# Fitting a minibinder to a molybdopterin-binding protein

The surface this binder covers is mostly loops, with a short stretch of strand and a few helical residues. It offers mixed chemistry: aromatic rings and small hydrophobic patches, charged side chains, and exposed backbone available for hydrogen bonding. It belongs to an oxidoreductase molybdopterin-binding domain-containing protein from Acetobacteraceae, and the sequence here may be just one domain.

Target sequence: MAIARRVVLAALAAPGLAAAGEEAVLELHGAIAPPAPRRLSLSQIDAIGRVELVTHTPWTIGPQRFAGLPVGQLLEAVGARGRTMRAVALNDYAVSMPIAEAVAAGAFMATHQDGAPIPVRLRGPFWIIFPWSQRPELENATTRGRAVWQLQRIDIA

Starting minibinder, 68 residues: MKVVTVEEFEKKVKQLLETGEYQILIVKEEDFSEMKKILEKYADEVDYDAYENQAGEPVILLWLKEEQ

The two are predicted to dock like this:
Amino acid sequence: MAIARRVVLAALAAPGLAAAGEEAVLELHGAIAPPAPRRLSLSQIDAIGRVELVTHTPWTIGPQRFAGLPVGQLLEAVGARGRTMRAVALNDYAVSMPIAEAVAAGAFMATHQDGAPIPVRLRGPFWIIFPWSQRPELENATTRGRAVWQLQRIDIA
Amino acid sequence: MKVVTVEEFEKKVKQLLETGEYQILIVKEEDFSEMKKILEKYADEVDYDAYENQAGEPVILLWLKEEQ
């Protein structure tokens, strides 16, 4: 029995938007465990963890049912060793935040809304949110700016 | 990052049609009406939304209509 192993590495062009219907990918750069940089598909992120968070947001009406994982859990899974994360959106909006502050505020990376992956047009494929419904004291300009929607990349330094 | 002009806009629509990839385009607000007229030529294939991103910049998001 011949064993045929073929690894086809198709380097997609520049990091960019997934085609509609393709599985979303998050890029993690900087001070993380090898490999660095790393690309995680939605399926790989789900394998780390997926829990529900119900919360309102400044951009939605009423409480919304999200699923995803705490940012701290994601960063632990990729072996992040740094103090600052820079969250970068698909259109290059970016914000840096201390990891300890984000984790203490309950930063959550939403991947699903109402049981389905979040489409780009509804602020997906990944969206950093905070538990505003549970912790209304977090409703301020700082968390609003740190709640990066259409998230593409996290850089750890 | 780069502001897309009206001249460049139709090229981005065609890029969406060729690749199926979402196009997130920072635009000038004064160009919206002309860009919407361009989009009418592709109304059977392309959906769009116009909004401000988190930096307050005007954006047109383009994606392919799903068959229904």

Every structure and outcome below comes from a computer model's assessment of the interface, and none has been measured. Each round edits the binder that is the running best, and edits carry forward only if they improve the prediction.

## The loop around binder Y22 and the wider fold

Round 1. What happens with E to K at position 21, together with W to Y at position 63?

Result: Predicted affinity is about the same, so the starting design remains the running best. In a binder loop, E21 lies against target L17, A18 and A19, whereas lysine only grazes target E22. On the third strand, either ring at position 63 meets target R121. The binder shifts, and its Y22 trades target A20 for L90, with no net benefit.

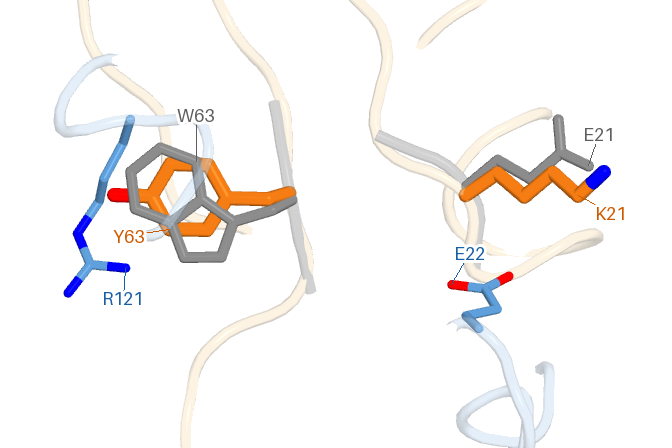
E to K at position 21 and W to Y at position 63 near target E22 and R121, with the old binder overlaid on the new pose, old side chains gray, new ones orange and target residues blue. Each close-up shows one of several predicted models, with close polar atoms joined by dashes; only those that persist from model to model count as bonds in the text.

Round 2. Does V to I at position 3 make a difference?

Result: By the model, binding is about as likely as before, and the edit is dropped. Neither side chain at this loop position makes steady contact with the target. Elsewhere, binder Y22 leaves target A20 and binder N53 leaves target N91, at no evident cost.

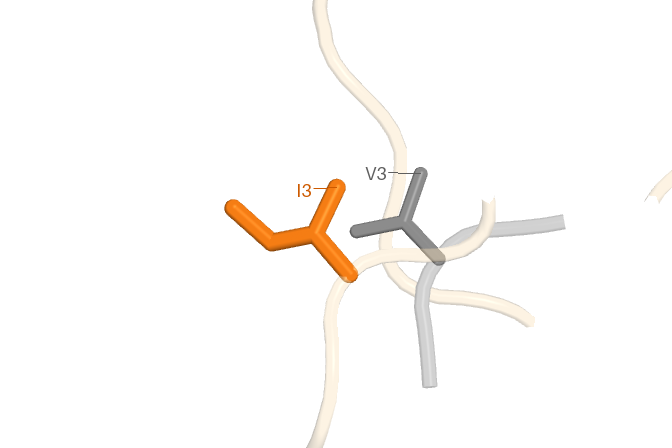
V to I at position 3, with no target residue close enough to show.

Round 3. What about Y to F at position 22, plus Y to Q at position 51?

Result: Predicted affinity falls, so both tyrosines stay. Binder Y22 normally rests on target A20 and V120. Binder Y51, on the second strand, lies against target W149 and hydrogen bonds to target Q150. With a hydroxyl gone from one and a ring from the other, the model cannot place the binder confidently. Either edit could be responsible.

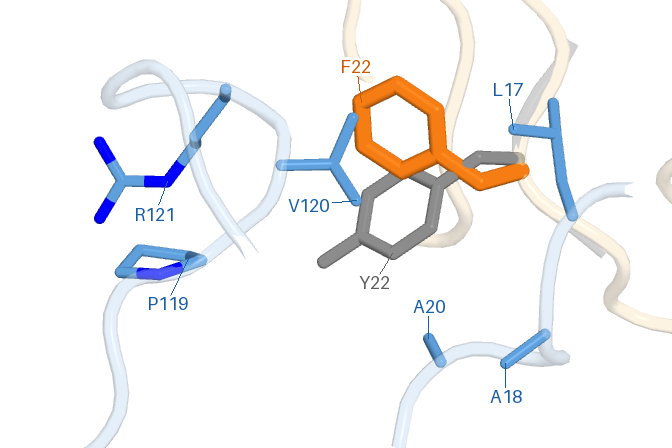
Y to F at position 22, overlaid on the earlier pose near target A20, V120 and R121.

Round 4. How does the design respond to K to E at position 11?

Result: Predicted affinity holds roughly level, and the running best keeps its lysine. This position in the first helix has no lasting target contact with either charge, which probably explains the indifference.

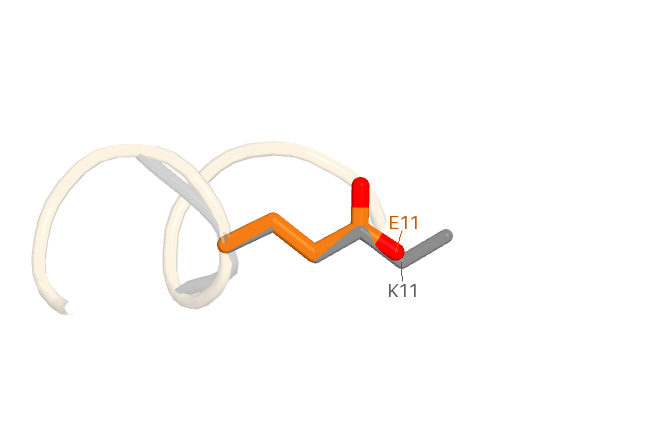
K to E at position 11, with the old binder overlaid on the new pose and no target residue nearby.

Round 5. What follows from Y to N at position 22 and Y to D at position 51?

Result: The variant is less likely to bind, by the model, and is set aside. No reliable pose emerges. Short polar side chains plausibly cannot cover target V120 and W149 as the rings do, though the paired edits hide which loss matters more.

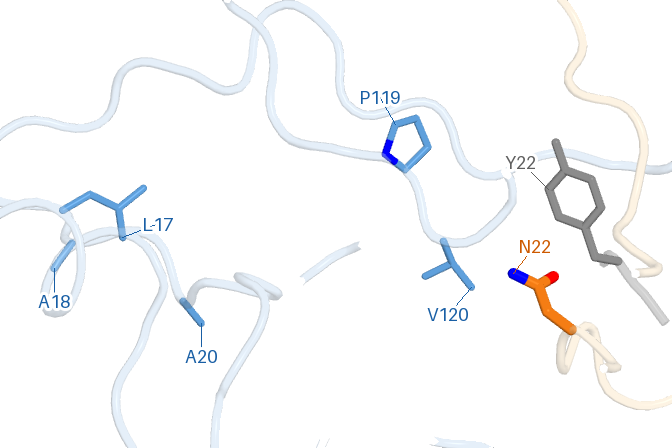
Y to N at position 22, near target L17, A20 and V120.

Round 6. What does E to P at position 21 do?

Result: Predicted affinity falls, and glutamate stays. Its contacts with target L17, A18 and A19 give way to an uncertain placement of the whole binder. Round 1 loses those contacts without a net penalty, so the likelier problem is proline itself, which restricts the loop's shape and removes a backbone hydrogen bond donor.

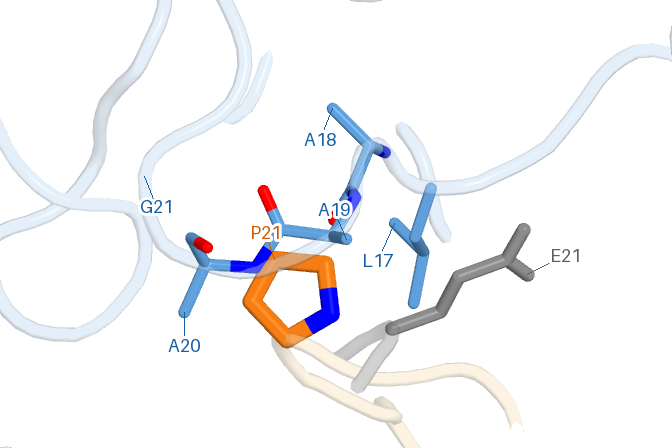
E to P at position 21, overlaid on the earlier pose beside target L17 through G21.

## Around target D92 and W149, and the binder scaffold

Round 7. What is the effect of Q to S at position 54?

Result: Binding becomes less likely, by the model, and the edit is discarded. Binder Q54 reaches from a loop to target Y93, V148 and W149, and hydrogen bonds to the backbone of target A147 and W149. The serine variant has no dependable pose. Serine can form hydrogen bonds too, but is probably too short to reach these partners.

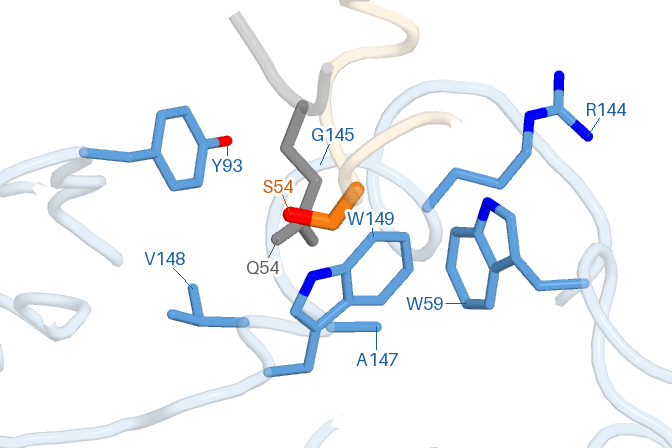
Q to S at position 54, among target Y93, A147, V148 and W149.

Round 8. How does Q to I at position 23 fare?

Result: Predicted affinity drops, leaving the running best unchanged. Binder Q23, on the first strand, only brushes target L17, yet with isoleucine the model is unsure where the binder sits. So faint a contact does not explain the result.

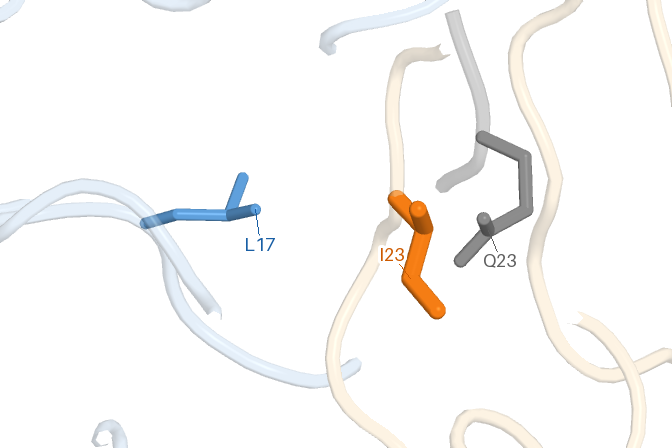
Q to I at position 23, beside target L17.

Round 9. What happens when K to E at position 11 comes with E to K at position 57?

Result: Predicted affinity rises, and both edits enter the new running best. On the binder's third strand, E57 has no steady partner, but K57 forms a salt bridge with target D92. Binder I26 now touches that aspartate too, the backbone of binder M1 hydrogen bonds to it, and binder N53 bonds to the backbone of target N91. Since the position 11 edit is neutral alone, the gain probably comes from putting a positive charge beside the target's negative one.

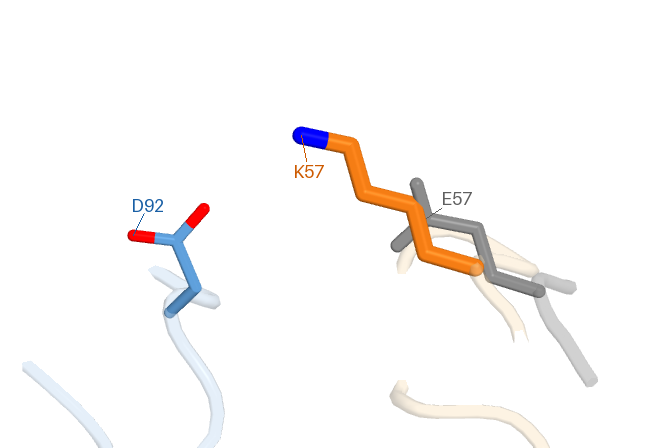
E to K at position 57, beside target D92.

Round 10. What comes of Y to W at position 51?

Result: This design is far less likely to bind, by the model, so tyrosine is retained. Binder Y51 fits against target W149 and Q150, while the tryptophan variant cannot be placed with confidence. Being aromatic is apparently not enough: the larger ring may not fit, and it lacks tyrosine's hydroxyl.

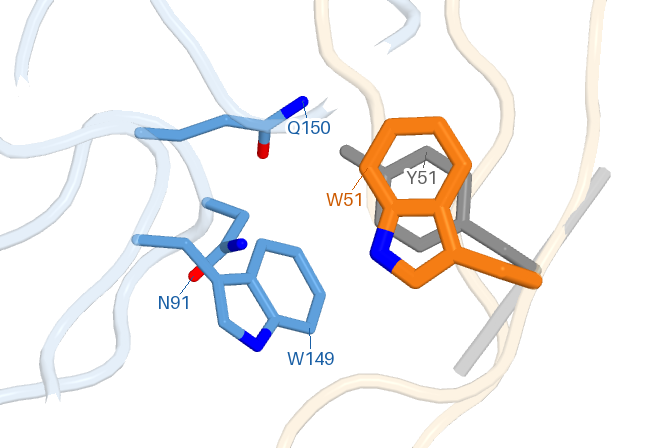
Y to W at position 51, overlaid on the earlier pose near target N91, W149 and Q150.

Round 11. Does V to I at position 13 change anything?

Result: The model finds binding more likely, and I13 joins the running best. Neither residue at this site in the first helix steadily touches the target. The pose adjusts, however, bringing binder N53 against target Y93 and taking binder Y22 off target L17. The extra carbon may alter the binder's internal packing, but no direct contact accounts for the gain.

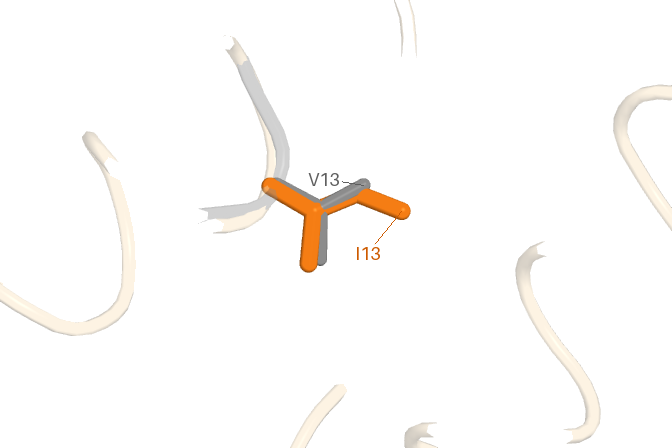
V to I at position 13, with the old binder overlaid on the new pose and no target residue within range.

## The patch at target L90, V120 and R121

Round 12. What does W to Y at position 63 do on its own?

Result: Predicted affinity rises, and the edit is carried forward. Tyrosine keeps tryptophan's contact with target R121, while binder Y22 gains one with target L90. The smaller ring may let this face settle more closely. The same swap brings no gain in round 1, where it has a companion edit and a different background.

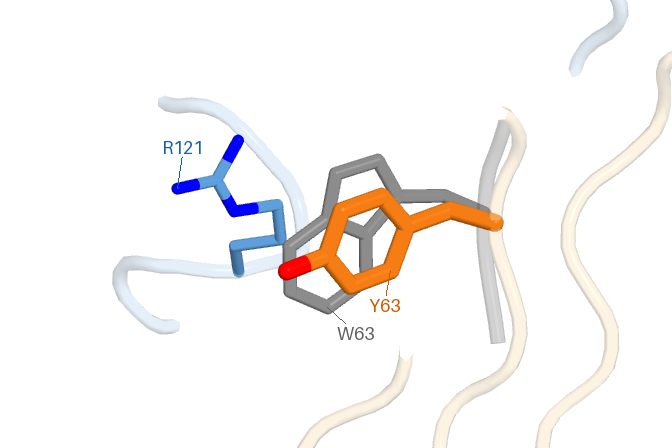
W to Y at position 63, beside target R121.

Round 13. How about Y to I at position 22, with I to Q at position 26?

Result: Predicted affinity falls steeply, and neither edit is kept. Binder Y22 covers target L90 and V120, but isoleucine merely skims target L17. On the first strand, binder I26 sits against target N91 and D92, where glutamine finds no stable contact. The binder moves, and although its Q54 picks up target V148, its M1 and N53 lose their hydrogen bonds to target D92 and N91. Both edits remove packing, so either may drive the fall.

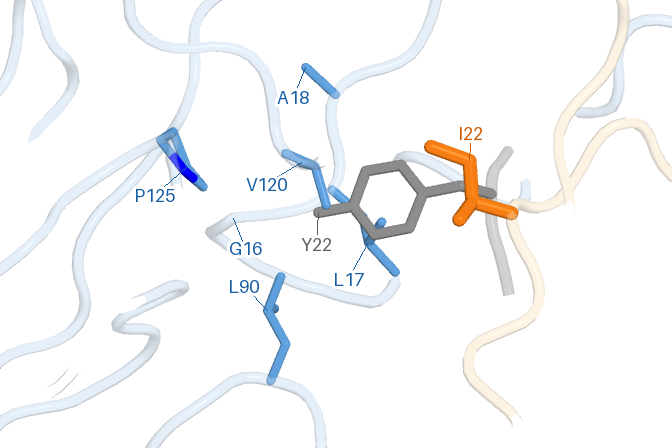
Y to I at position 22, near target L17, L90 and V120.

## Target Y93 and the charged residues of the site

Round 14. Where do E to Q at position 45 and A to L at position 55 lead?

Result: By the model, binding is much less likely, and the running best stands. Both sites are in binder loops. Neutral glutamine gives up the salt bridge from binder E45 to target R5, while leucine touches target Y93 as alanine does. The pose changes, and binder N53 loses both target Y93 and its bond to the backbone of target N91. This round alone cannot apportion the blame.

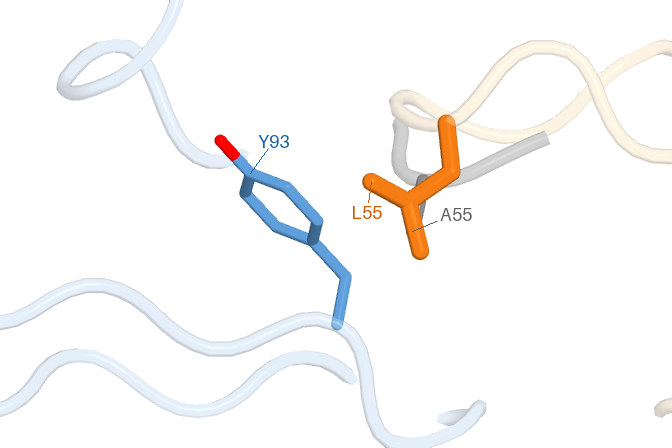
A to L at position 55, beside target Y93.

Round 15. What happens with A to Y at position 55?

Result: There is a large fall in predicted affinity, so alanine stays. Tyrosine still meets target Y93 and even adds a hydrogen bond to the backbone of target A94, but binder N53 loses its own contact with that target ring. Bulk here seems to disturb a close fit by more than the new bond repays.

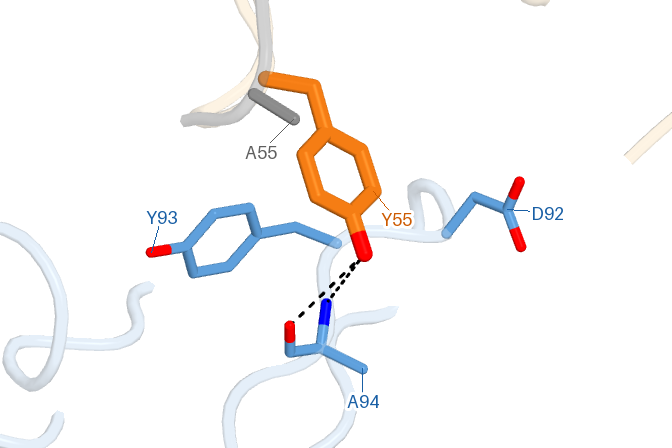
A to Y at position 55, near target D92, Y93 and A94.

Round 16. And what of E to Y at position 45?

Result: Predicted affinity barely moves, and the edit is not adopted. The salt bridge to target R5 disappears with no steady contact replacing it. That bridge therefore looks dispensable, which points to leucine as the likelier cause of the fall in round 14.

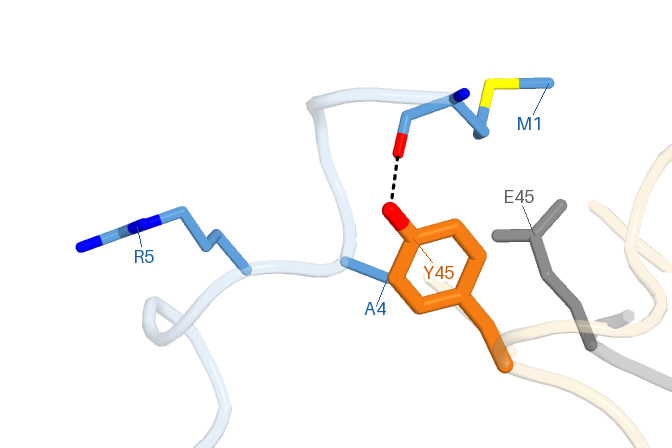
E to Y at position 45, near target M1, A4 and R5.

Round 17. How does M to D at position 1 play out?

Result: The design is about as likely to bind, by the model, and methionine remains. The pose shifts and methionine's packing against target D92 is lost, but the hydrogen bond from the binder's backbone survives. Such a bond needs no particular side chain, which may explain the tolerance.

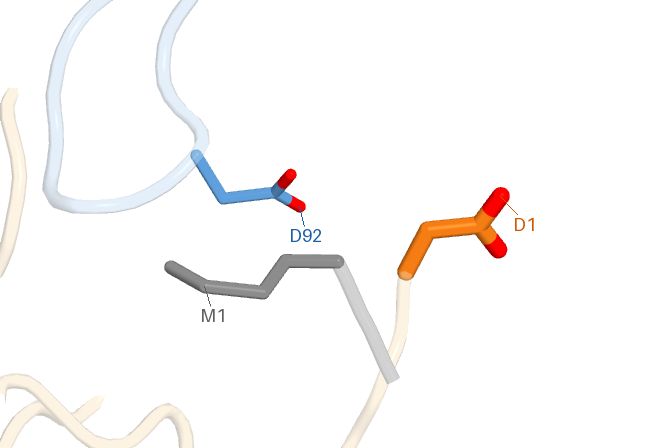
M to D at position 1 beside target D92, with the old binder overlaid on the new pose.

Round 18. What do E to R at position 21 and A to L at position 55 do together?

Result: Predicted affinity falls sharply, and both are rejected. Arginine loses glutamate's contact with target A19, while leucine stays on target Y93. As the binder shifts, its I26 leaves target D92, and its N53 no longer touches or bonds to target N91. The edits are not separated here, but the disruption of binder N53 echoes the other enlargements at position 55.

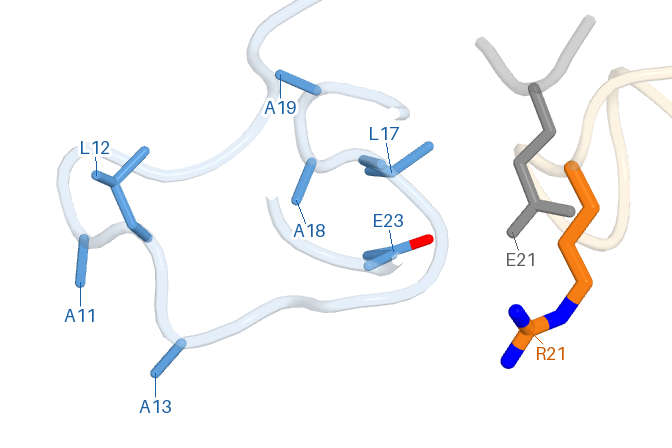
E to R at position 21, near target L17, A18, A19 and E23.

Round 19. What is the effect of D to M at position 49?

Result: The model rates binding as less likely, so aspartate is kept. Binder D49, on the second strand, scarcely reaches target R121. Methionine lies against that arginine, but binder Y63 loses contact with it, suggesting that the new interaction displaces a more useful one.

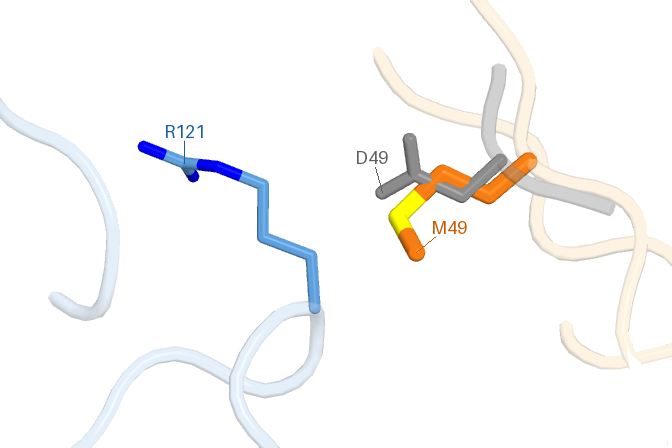
D to M at position 49, beside target R121.

## The whole interface

The overall best is the design from round 12, which has a confidently modelled interface and far higher predicted affinity than the start. It carries K to E at position 11, V to I at position 13, E to K at position 57 and W to Y at position 63.

Final sequence: MKVVTVEEFEEKIKQLLETGEYQILIVKEEDFSEMKKILEKYADEVDYDAYENQAGKPVILLYLKEEQ

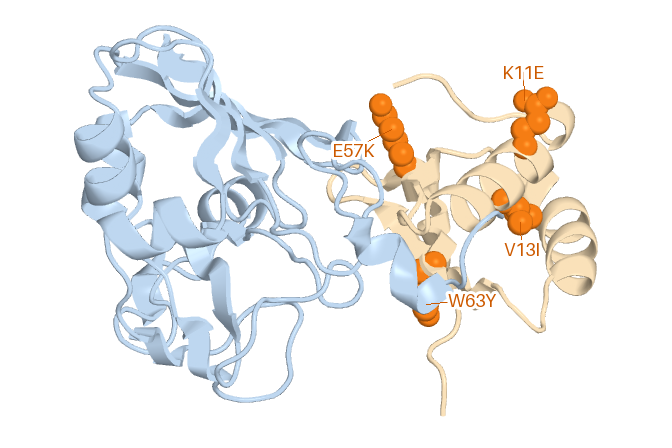
The final complex, with the target pale blue, the binder pale orange and side chains that differ from the start as orange spheres.

Around target W149, the predictions favor side chains that both pack and hydrogen bond: binder Y51 reaching target Q150, and binder Q54 reaching the target backbone. Beside target D92 they favor lysine at binder position 57, with binder I26 and N53 lying along target N91. Against target Y93, they prefer a small alanine at binder position 55.

Across target L90, V120 and R121, the favored design presents tyrosines at positions 22 and 63 and hydrophobic residues at 24 and 61. The evidence here is uneven, since position 22 changes only in paired edits and 24 and 61 are never varied. Away from the contact surface, isoleucine is preferred to valine at binder position 13, while the side chains at positions 1 and 45 seem to matter little.

The predictions argue against proline at binder position 21, isoleucine at 23, methionine at 49, tryptophan at 51, serine at 54 and bulk at 55. On this surface, they favor new contacts that leave the neighboring ones intact.